The binder covers a patch of human Hikeshi where strands meet loops, a surface that mixes nonpolar side chains, exposed backbone and an acidic turn. The binder is a helical miniprotein of 83 residues.

Target sequence: MFGCLVAGRLVQTAAQQVAEDKFVFDLPDYESINHVVVFMLGTIPFPEGMGGSVYFSYPDSNGMPVWQLLGFVTNGKPSAIFKISGLKSGEGSQHPFGAMNIVRTPSVAQIGISVELLDSMAQQTPVGNAAVSSVDSFTQFTQKMLDNFYNFASSFAVSQAQMTPSPSEMFIPANVVLKWYENFQRRLAQNPLFW

Starting binder: SVEELAEEIRRALEYVQRRYEWAKKLLEQGDVEKALRALQLAYKWAKIALERAQELGLTELIEEAQELIQQIEELMEKIRESQ

In silico complex, binder last:
């Protein structure tokens, strides 16, 4: 259902469910992370009238989680890029995760996704530093992340003649990766704010 | 691929199963409203997973989704009868 991407790291696609409507991704060594991409995998959308509020959480000096609202993903906007480098010492936001008593390692942050009614999400205000505010800065970051993703994924491309079928192995055809990369680049060039 | 789509559907059904089990624990604790909310959300996800499995002709996932939906419906009905 959800994916989480950090530049230079493997994509996470197996969110941990921590409540009936709440999912998390762990971000080890979070102090080295400047941006995070949160996205829908695409096969299973949100239920009608619902979407996802996206939170960033890091441990404070006492090891207690501080949660901050980054923004939203919806069926209409299924991916978003969030800047987290300025949030690692910020004040907490109101959030729905506090009652779950999530235990975490001091060097590990989390991305939390809370599935909520769209009307409820409209009443929430993200922290001011989380969204990419400059079109040029966002476009440059997005292009660098796309280039990194393409180069990384392409390094694993294999010809069909070299593949050994296995139930536990998954393959990414190079043409699918290239097609996705070219399509995303074209959309970004046409509208840097289509995200 | 169809296998990638099937895995995503299977993962969604795993989340539905966990929500169903969570709702049963909430009922044992007497937390009826929270249990019902968990079941209602699990029902919505299970219905979506069923539709996707049907579109792809994935018979095993269709059966799994239908069984989960039936379990969720039965538990919600029991809660309604106890109120």
């Amino acid at each position: 259902m959800f994916g989480c991407l950090v530049a230079g790291r493997l994509v996470q696609t197996a969110a941990q469910q921590v409540a009936e409507d709440k999912f998390v991704f762990d971000l080890p060594d979070y102090e080295s992370i400047n941006h995070v991409v949160v996205f829908m995998l695409g096969t299973i959308p949100f239920p009608e009238g619902m979407g996802g509020s996206v939170y960033f959480s890091y441990p404070d000096s006492n090891g207690m989680p501080v949660w901050q609202l980054l923004g939203f993903v919806t069926n209409g906007k299924p991916s978003a890029i969030f800047k987290i480098s300025g949030l690692k010492s910020g004040e907490g936001s109101q959030h729905p995760f506090g009652a779950m008593n999530i235990v975490r390692t001091p060097s590990v942050a989390q991305i939390g996704i809370s599935v909520e009614l769209l009307d409820s999400m409209a009443q929430q205000t993200p922290v001011g530093n989380a969204a990419v505010s400059s079109v040029d800065s966002f476009t440059q970051f997005t292009q660098k992340m796309l280039d990194n993703f393409y180069n990384f994924a392409s390094s694993f491309a294999v010809s069909q003649a070299q593949m050994t079928p296995s139930p536990s192995e998954m393959f990414i055809p190079a043409n699918v990766v290239l097609k996705w990369y070219e399509n995303f680049q074209r959309r970004l060039a046409q509208n840097p704010l289509f995200w | 691929s169809v296998e990638e789509l099937a895995e995503e559907i299977r993962r969604a059904l795993e989340y539905v199963q966990r929500r169903y089990e969570w709702a049963k624990k909430l009922l044992e604790q007497g937390d009826v409203e929270k249990a019902l909310r968990a079941l209602q959300l699990a029902y919505k996800w299970a219905k979506i997973a069923l539709e996707r499995a049907q579109e792809l002709g994935l018979t095993e996932l269709i059966e799994e989704a239908q069984e989960l939906i039936q379990q969720i419906e039965e538990l919600m009905e029991k809660i309604r009868e106890s109120q």

All structures and binding outcomes here are computed, and none has been checked by experiment. The starting design, our running best for now, has no reliable placement on the target.

Problem: Is a variant with tryptophan in place of Arg11 and lysine in place of the binder's Leu41 an improvement or a regression?

Solution: Neither; it is predicted to fare just as poorly. With or without these mutations, in helix 1 and helix 2 respectively, the binder finds no definite position, so there are no contacts to compare. The starting design stays.

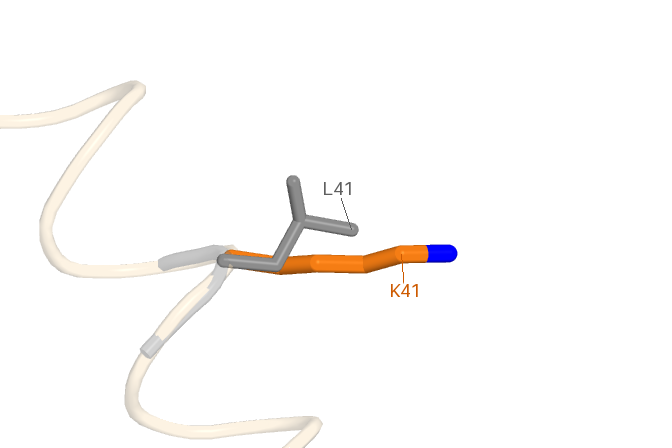
Lysine in place of binder Leu41, with the old binder overlaid on the new pose, the old side chain gray and the new one orange; target residues, blue when shown, are too distant to draw. In every panel, a dashed line is a polar contact in that particular model; the discussion ignores those that don't recur across predictions.

Problem: What verdict describes the effect of isoleucine in place of Arg19 and tyrosine in place of Arg52?

Solution: Improvement, as modelled. The binder now docks. Ile19 in helix 1 rests against the target's Glu20, while Tyr52 in helix 2 hydrogen-bonds to the backbone of target Thr43 and lies against Ile44 and Pro45. Both add nonpolar surface, which may help, though neither is tested alone. Both are carried forward.

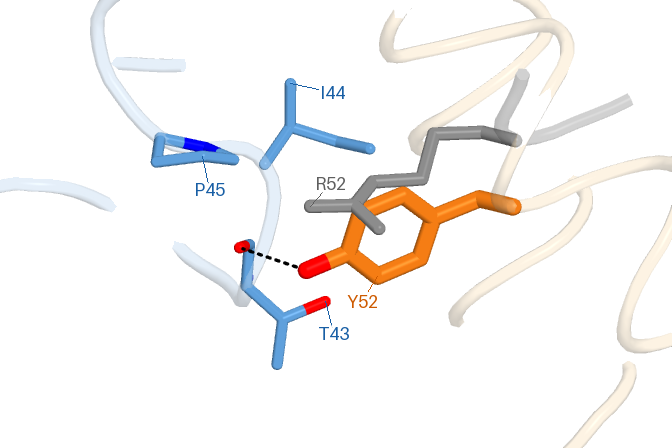
Tyrosine in place of Arg52, with target Thr43, Ile44 and Pro45.

Problem: Could tyrosine in place of Ala12, lysine in place of Arg18 and valine in place of Trp22, all in helix 1, cost the binder some grip?

Solution: Yes, the predicted grip loosens. Tyr12 keeps alanine's contact with target Ile44, bonds to its backbone and reaches Met1. Lys18 only grazes target Gln17, as arginine does. But where Trp22 covers target Gln17, Val18 and Ala19, valine merely brushes Glu20. The binder's Tyr15 also leaves target Phe23, and its Trp45 loses a hydrogen bond to the target's Pro45 backbone. These losses seem to outweigh the gains, and the variant is dropped.

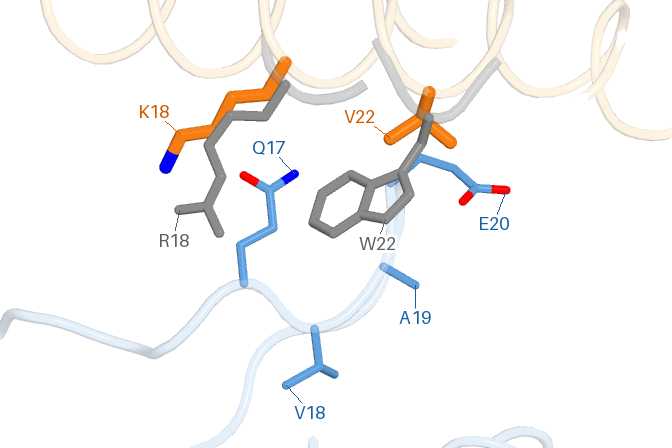
Valine in place of Trp22 and lysine in place of Arg18, with target Gln17, Val18, Ala19 and Glu20.

Problem: Serine in place of Glu3, tyrosine in place of Glu8 and asparagine in place of Ala38: keep or toss?

Solution: Toss; predicted binding worsens sharply, and the docking becomes unreliable. In the running best, Glu3 has no lasting contact, but Glu8, further along helix 1, touches target Gly42 and hydrogen-bonds to Thr43. Ala38 in helix 2 sits against target Glu20. Losing those bonds or crowding the alanine's spot could each be responsible.

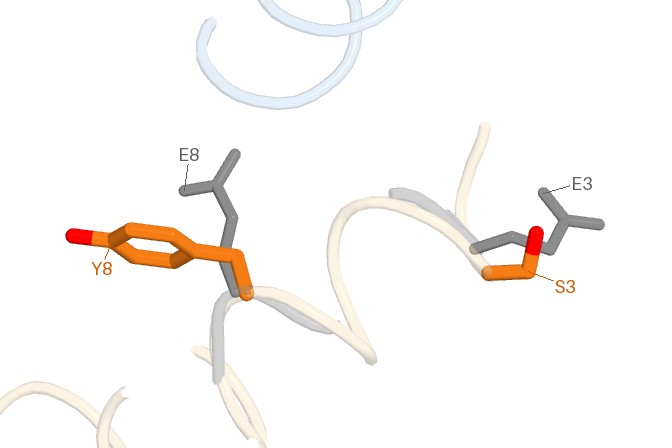
Tyrosine in place of Glu8 and serine in place of Glu3, in overlay, with no target residue near enough to draw.

Problem: With alanine in place of Val16, arginine in place of Trp22 and arginine in place of Tyr52, would you call the binder stronger or weaker?

Solution: Much stronger, by prediction. Position 16 stays off the interface. Arg22 gives up tryptophan's contacts and just skims target Glu20. The restored Arg52 keeps the bond to the target's Thr43 backbone, a natural job for a flexible hydrogen-bond donor, and lies along Thr43 and Ile44. The binder's Glu8 shifts from target Gly42 to Leu41 and Met1, bonding to the latter's backbone, while Ala38's contact and Trp45's hydrogen bond lapse. A better overall seating may explain the gain, but no single mutation can claim it. This becomes the running best.

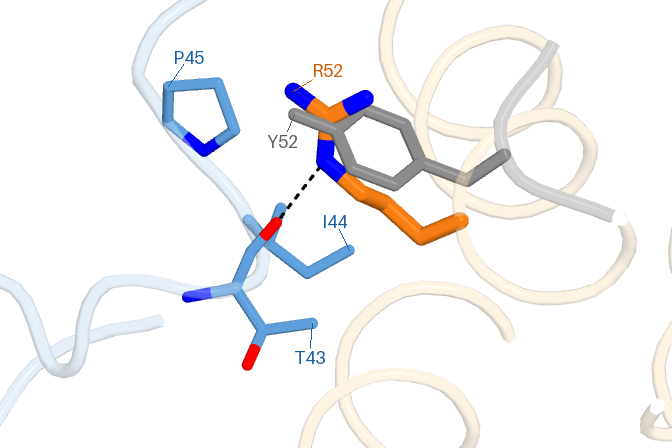
Arginine in place of Tyr52, with target Thr43, Ile44 and Pro45.

Problem: Does binding survive aspartate in place of Ala49 intact?

Solution: Probably not; it appears to weaken in the prediction. Either residue at this helix 2 position hardly reaches target Ile44, so the contacts explain little. A charge beside that nonpolar side chain may be unwelcome. Ala49 stays.

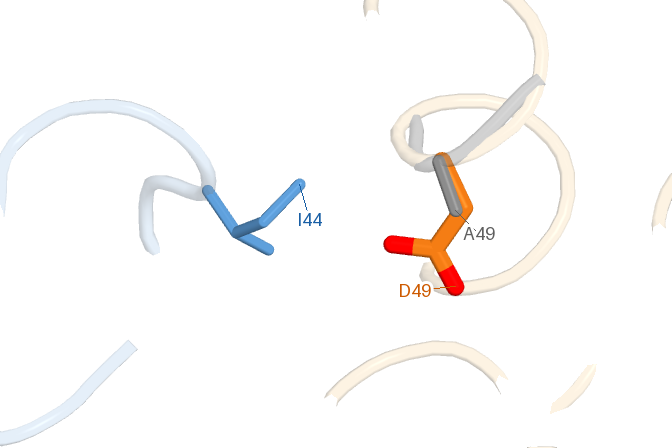
Aspartate in place of Ala49, with target Ile44.

Problem: Is arginine in place of the binder's Leu41, with tryptophan in place of Ile48, an improvement or a regression?

Solution: A large predicted regression, leaving no trustworthy placement. In the running best, these helix 2 residues are well engaged: Leu41 meets target Asp21 and Met50, and Ile48 meets target Ile44, Pro45 and Pro47. Their mostly nonpolar partners may have no room for a long charged chain or a broad ring. Neither mutation is kept.

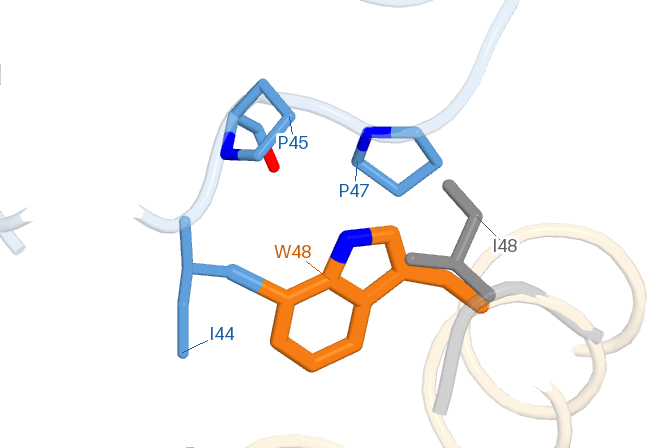
Tryptophan in place of Ile48, in overlay, with target Ile44, Pro45 and Pro47.

Problem: What follows from tyrosine in place of Glu7 and valine in place of Ala16?

Solution: Improvement, the prediction says. Glu7 has no steady partner, whereas Tyr7 lightly touches target Thr13 and Ala14. Val16 remains off the interface. In helix 2, Trp45 trades target Ile44 for Phe23 and regains its bond to the Pro45 backbone, while Ile48 lets go of target Pro47. The benefit may be partly indirect, through that pairing of aromatic rings. Both mutations join the running best.

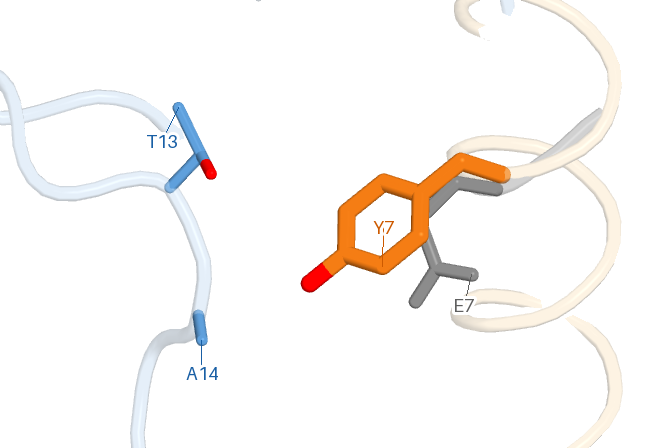
Tyrosine in place of Glu7, with target Thr13 and Ala14.

Problem: Could tyrosine in place of Ile9, phenylalanine in place of Tyr15 and histidine in place of Ala49 cost the binder some grip?

Solution: Yes, the modelled grip loosens greatly, and no dependable pose remains. Beforehand, Ile9 rests on target Thr43 and Ala49 grazes Ile44. Tyr15 lies against target Met1, Gln17 and Phe23 and bonds to the Ala15 backbone. Phenylalanine lacks the hydroxyl that presumably makes that bond, and the other mutations add bulk near the target's loop, so any could be at fault. All are discarded.

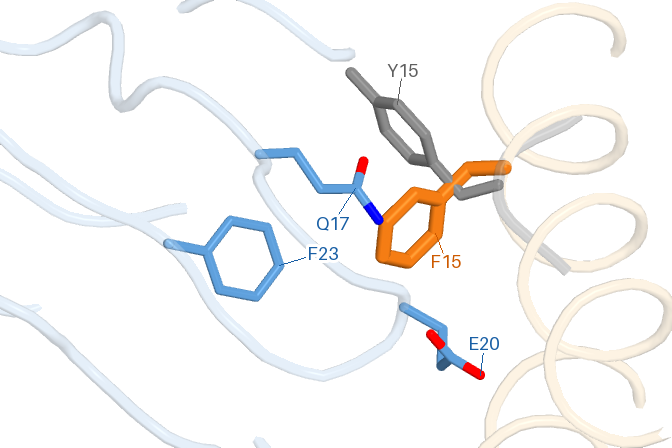
Phenylalanine in place of Tyr15, in overlay, with target Gln17, Glu20 and Phe23.

Problem: Tryptophan in place of Ile48 and valine in place of Ala49: keep or toss?

Solution: Toss; computed binding is far worse, and the binder no longer settles. Ile48 has been fitting against target Ile44 and Pro45, with Ala49 only at the fringe. Tryptophan at 48 again accompanies a lost pose, which suggests it is too bulky for this loop, although it is not tested alone.

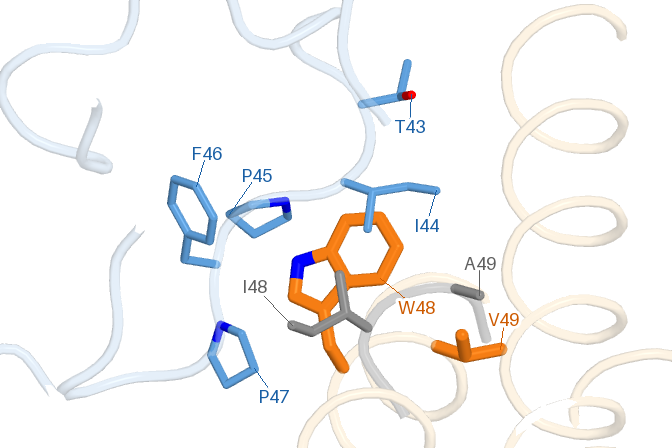
Tryptophan in place of Ile48 and valine in place of Ala49, with target Thr43 through Pro47.

Problem: With glutamate in place of Tyr7 and histidine in place of Ile19, is the binder stronger or weaker?

Solution: Far weaker, as predicted, with its placement uncertain. The variant removes both Tyr7's light touch on target Thr13 and Ala14 and Ile19's packing against target Glu20. Earlier designs dock with Glu7, so suspicion falls on the more polar, differently shaped histidine. The running best stands.

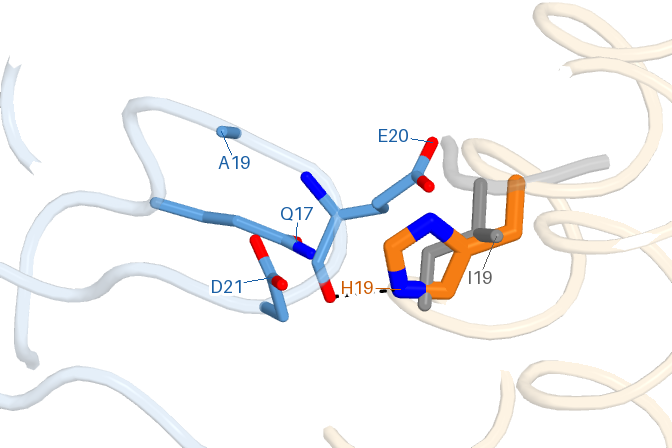
Histidine in place of Ile19, with target Gln17, Ala19, Glu20 and Asp21.

Problem: Does binding survive tyrosine in place of Glu4, arginine in place of Leu26 and valine in place of Ala49?

Solution: Yes, and it is predicted to improve. Neither Glu4 nor Leu26, at opposite ends of helix 1, holds a steady contact. Now Tyr4 brushes the target's Leu41, and Arg26 lies against target Glu20 in a salt bridge. Val49, like alanine, only skims target Ile44. Elsewhere on the binder, Arg22 closes on Glu20 and Tyr15 gains a backbone hydrogen bond to target Gln17, while Glu8 loses its bond to the Thr43 backbone. Pairing opposite charges is a plausible cause, though not isolated. All three mutations are kept.

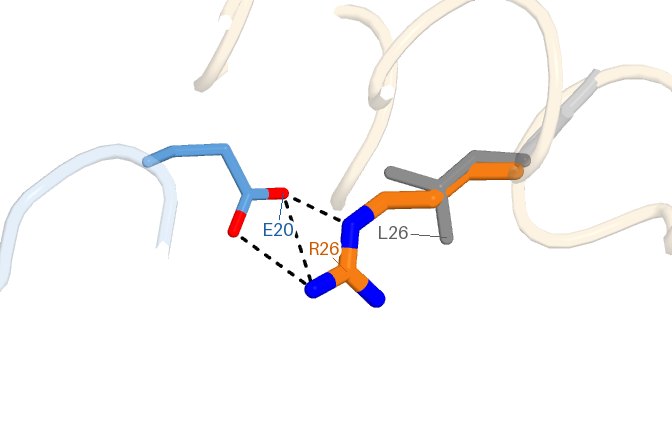
Arginine in place of Leu26, with target Glu20.

Problem: Is asparagine in place of Glu8 an improvement or a regression?

Solution: Neither; predicted binding is on par. Glu8 bonds to the target's Met1 backbone and touches its Leu41 and Thr43, while the shorter Asn8 touches and hydrogen-bonds to Thr43. The binder's Tyr4 and Val49 settle against target Trp195 and Ile44 respectively, but Tyr15 loses its bond to Gln17. The exchanges seem to cancel, and Glu8 stays.

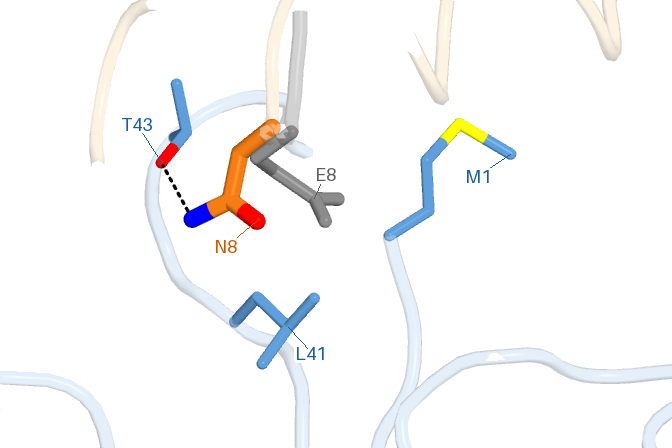
Asparagine in place of Glu8, with target Met1, Leu41 and Thr43.

Problem: Which word sums up tyrosine in place of the binder's Leu41?

Solution: Decline, and a steep one in the prediction. Tyrosine keeps leucine's contacts with target Asp21 and Met50, and adds packing on Glu20 and a hydrogen bond to its backbone. The binder's Glu3 and Trp45 gain contacts too. Yet Arg22 comes away from target Ala19 and Glu20, and Tyr15 loses its bond to Gln17. Perhaps the larger ring displaces helix 1, so that new contacts come at the expense of better ones. Leucine stays.

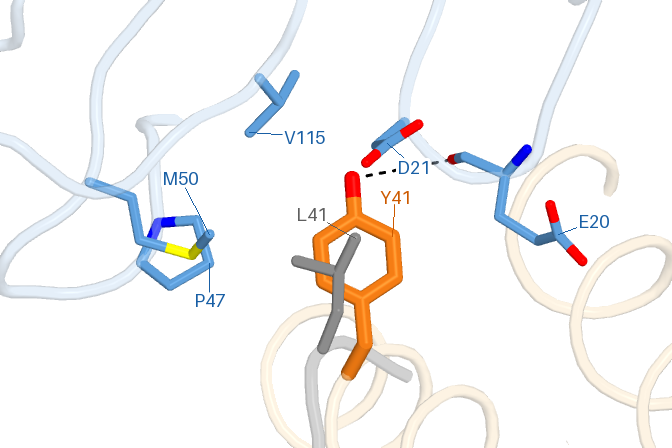
Tyrosine in place of binder Leu41, with target Glu20, Asp21, Pro47, Met50 and Val115.

The best design overall differs from the start by Tyr4, Tyr7, Ile19, Arg22, Arg26 and Val49. It is predicted to bind far better, through a confidently modelled interface.

Final binder: SVEYLAYEIRRALEYVQRIYERAKKRLEQGDVEKALRALQLAYKWAKIVLERAQELGLTELIEEAQELIQQIEELMEKIRESQ

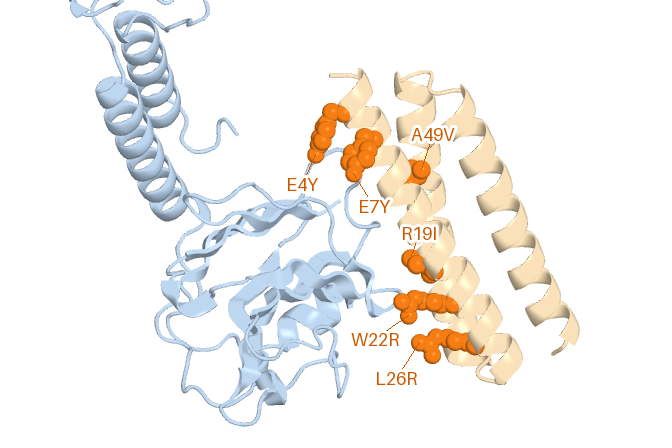
The final complex, with the target pale blue, the binder pale orange and side chains that differ from the start as orange spheres.

What, then, does this target want? The predictions favor an aromatic centre, with the binder's Tyr15 and Trp45 lying against target Met1 and Phe23 and hydrogen-bonding to exposed backbone. Around it they favor medium aliphatic side chains: Ile19 and Leu41 by the target's acidic turn, and Ile48 on its Ile44 and Pro45. At the edges they favor polar partners, with Arg22 and Arg26 at target Glu20, Arg52 at the target's Thr43 backbone, and glutamate or asparagine at binder position 8.

They argue most directly against tyrosine at binder position 41, and probably against aspartate at 49. Tryptophan at 48 and histidine at 19 also look best avoided, though each is seen only alongside other mutations.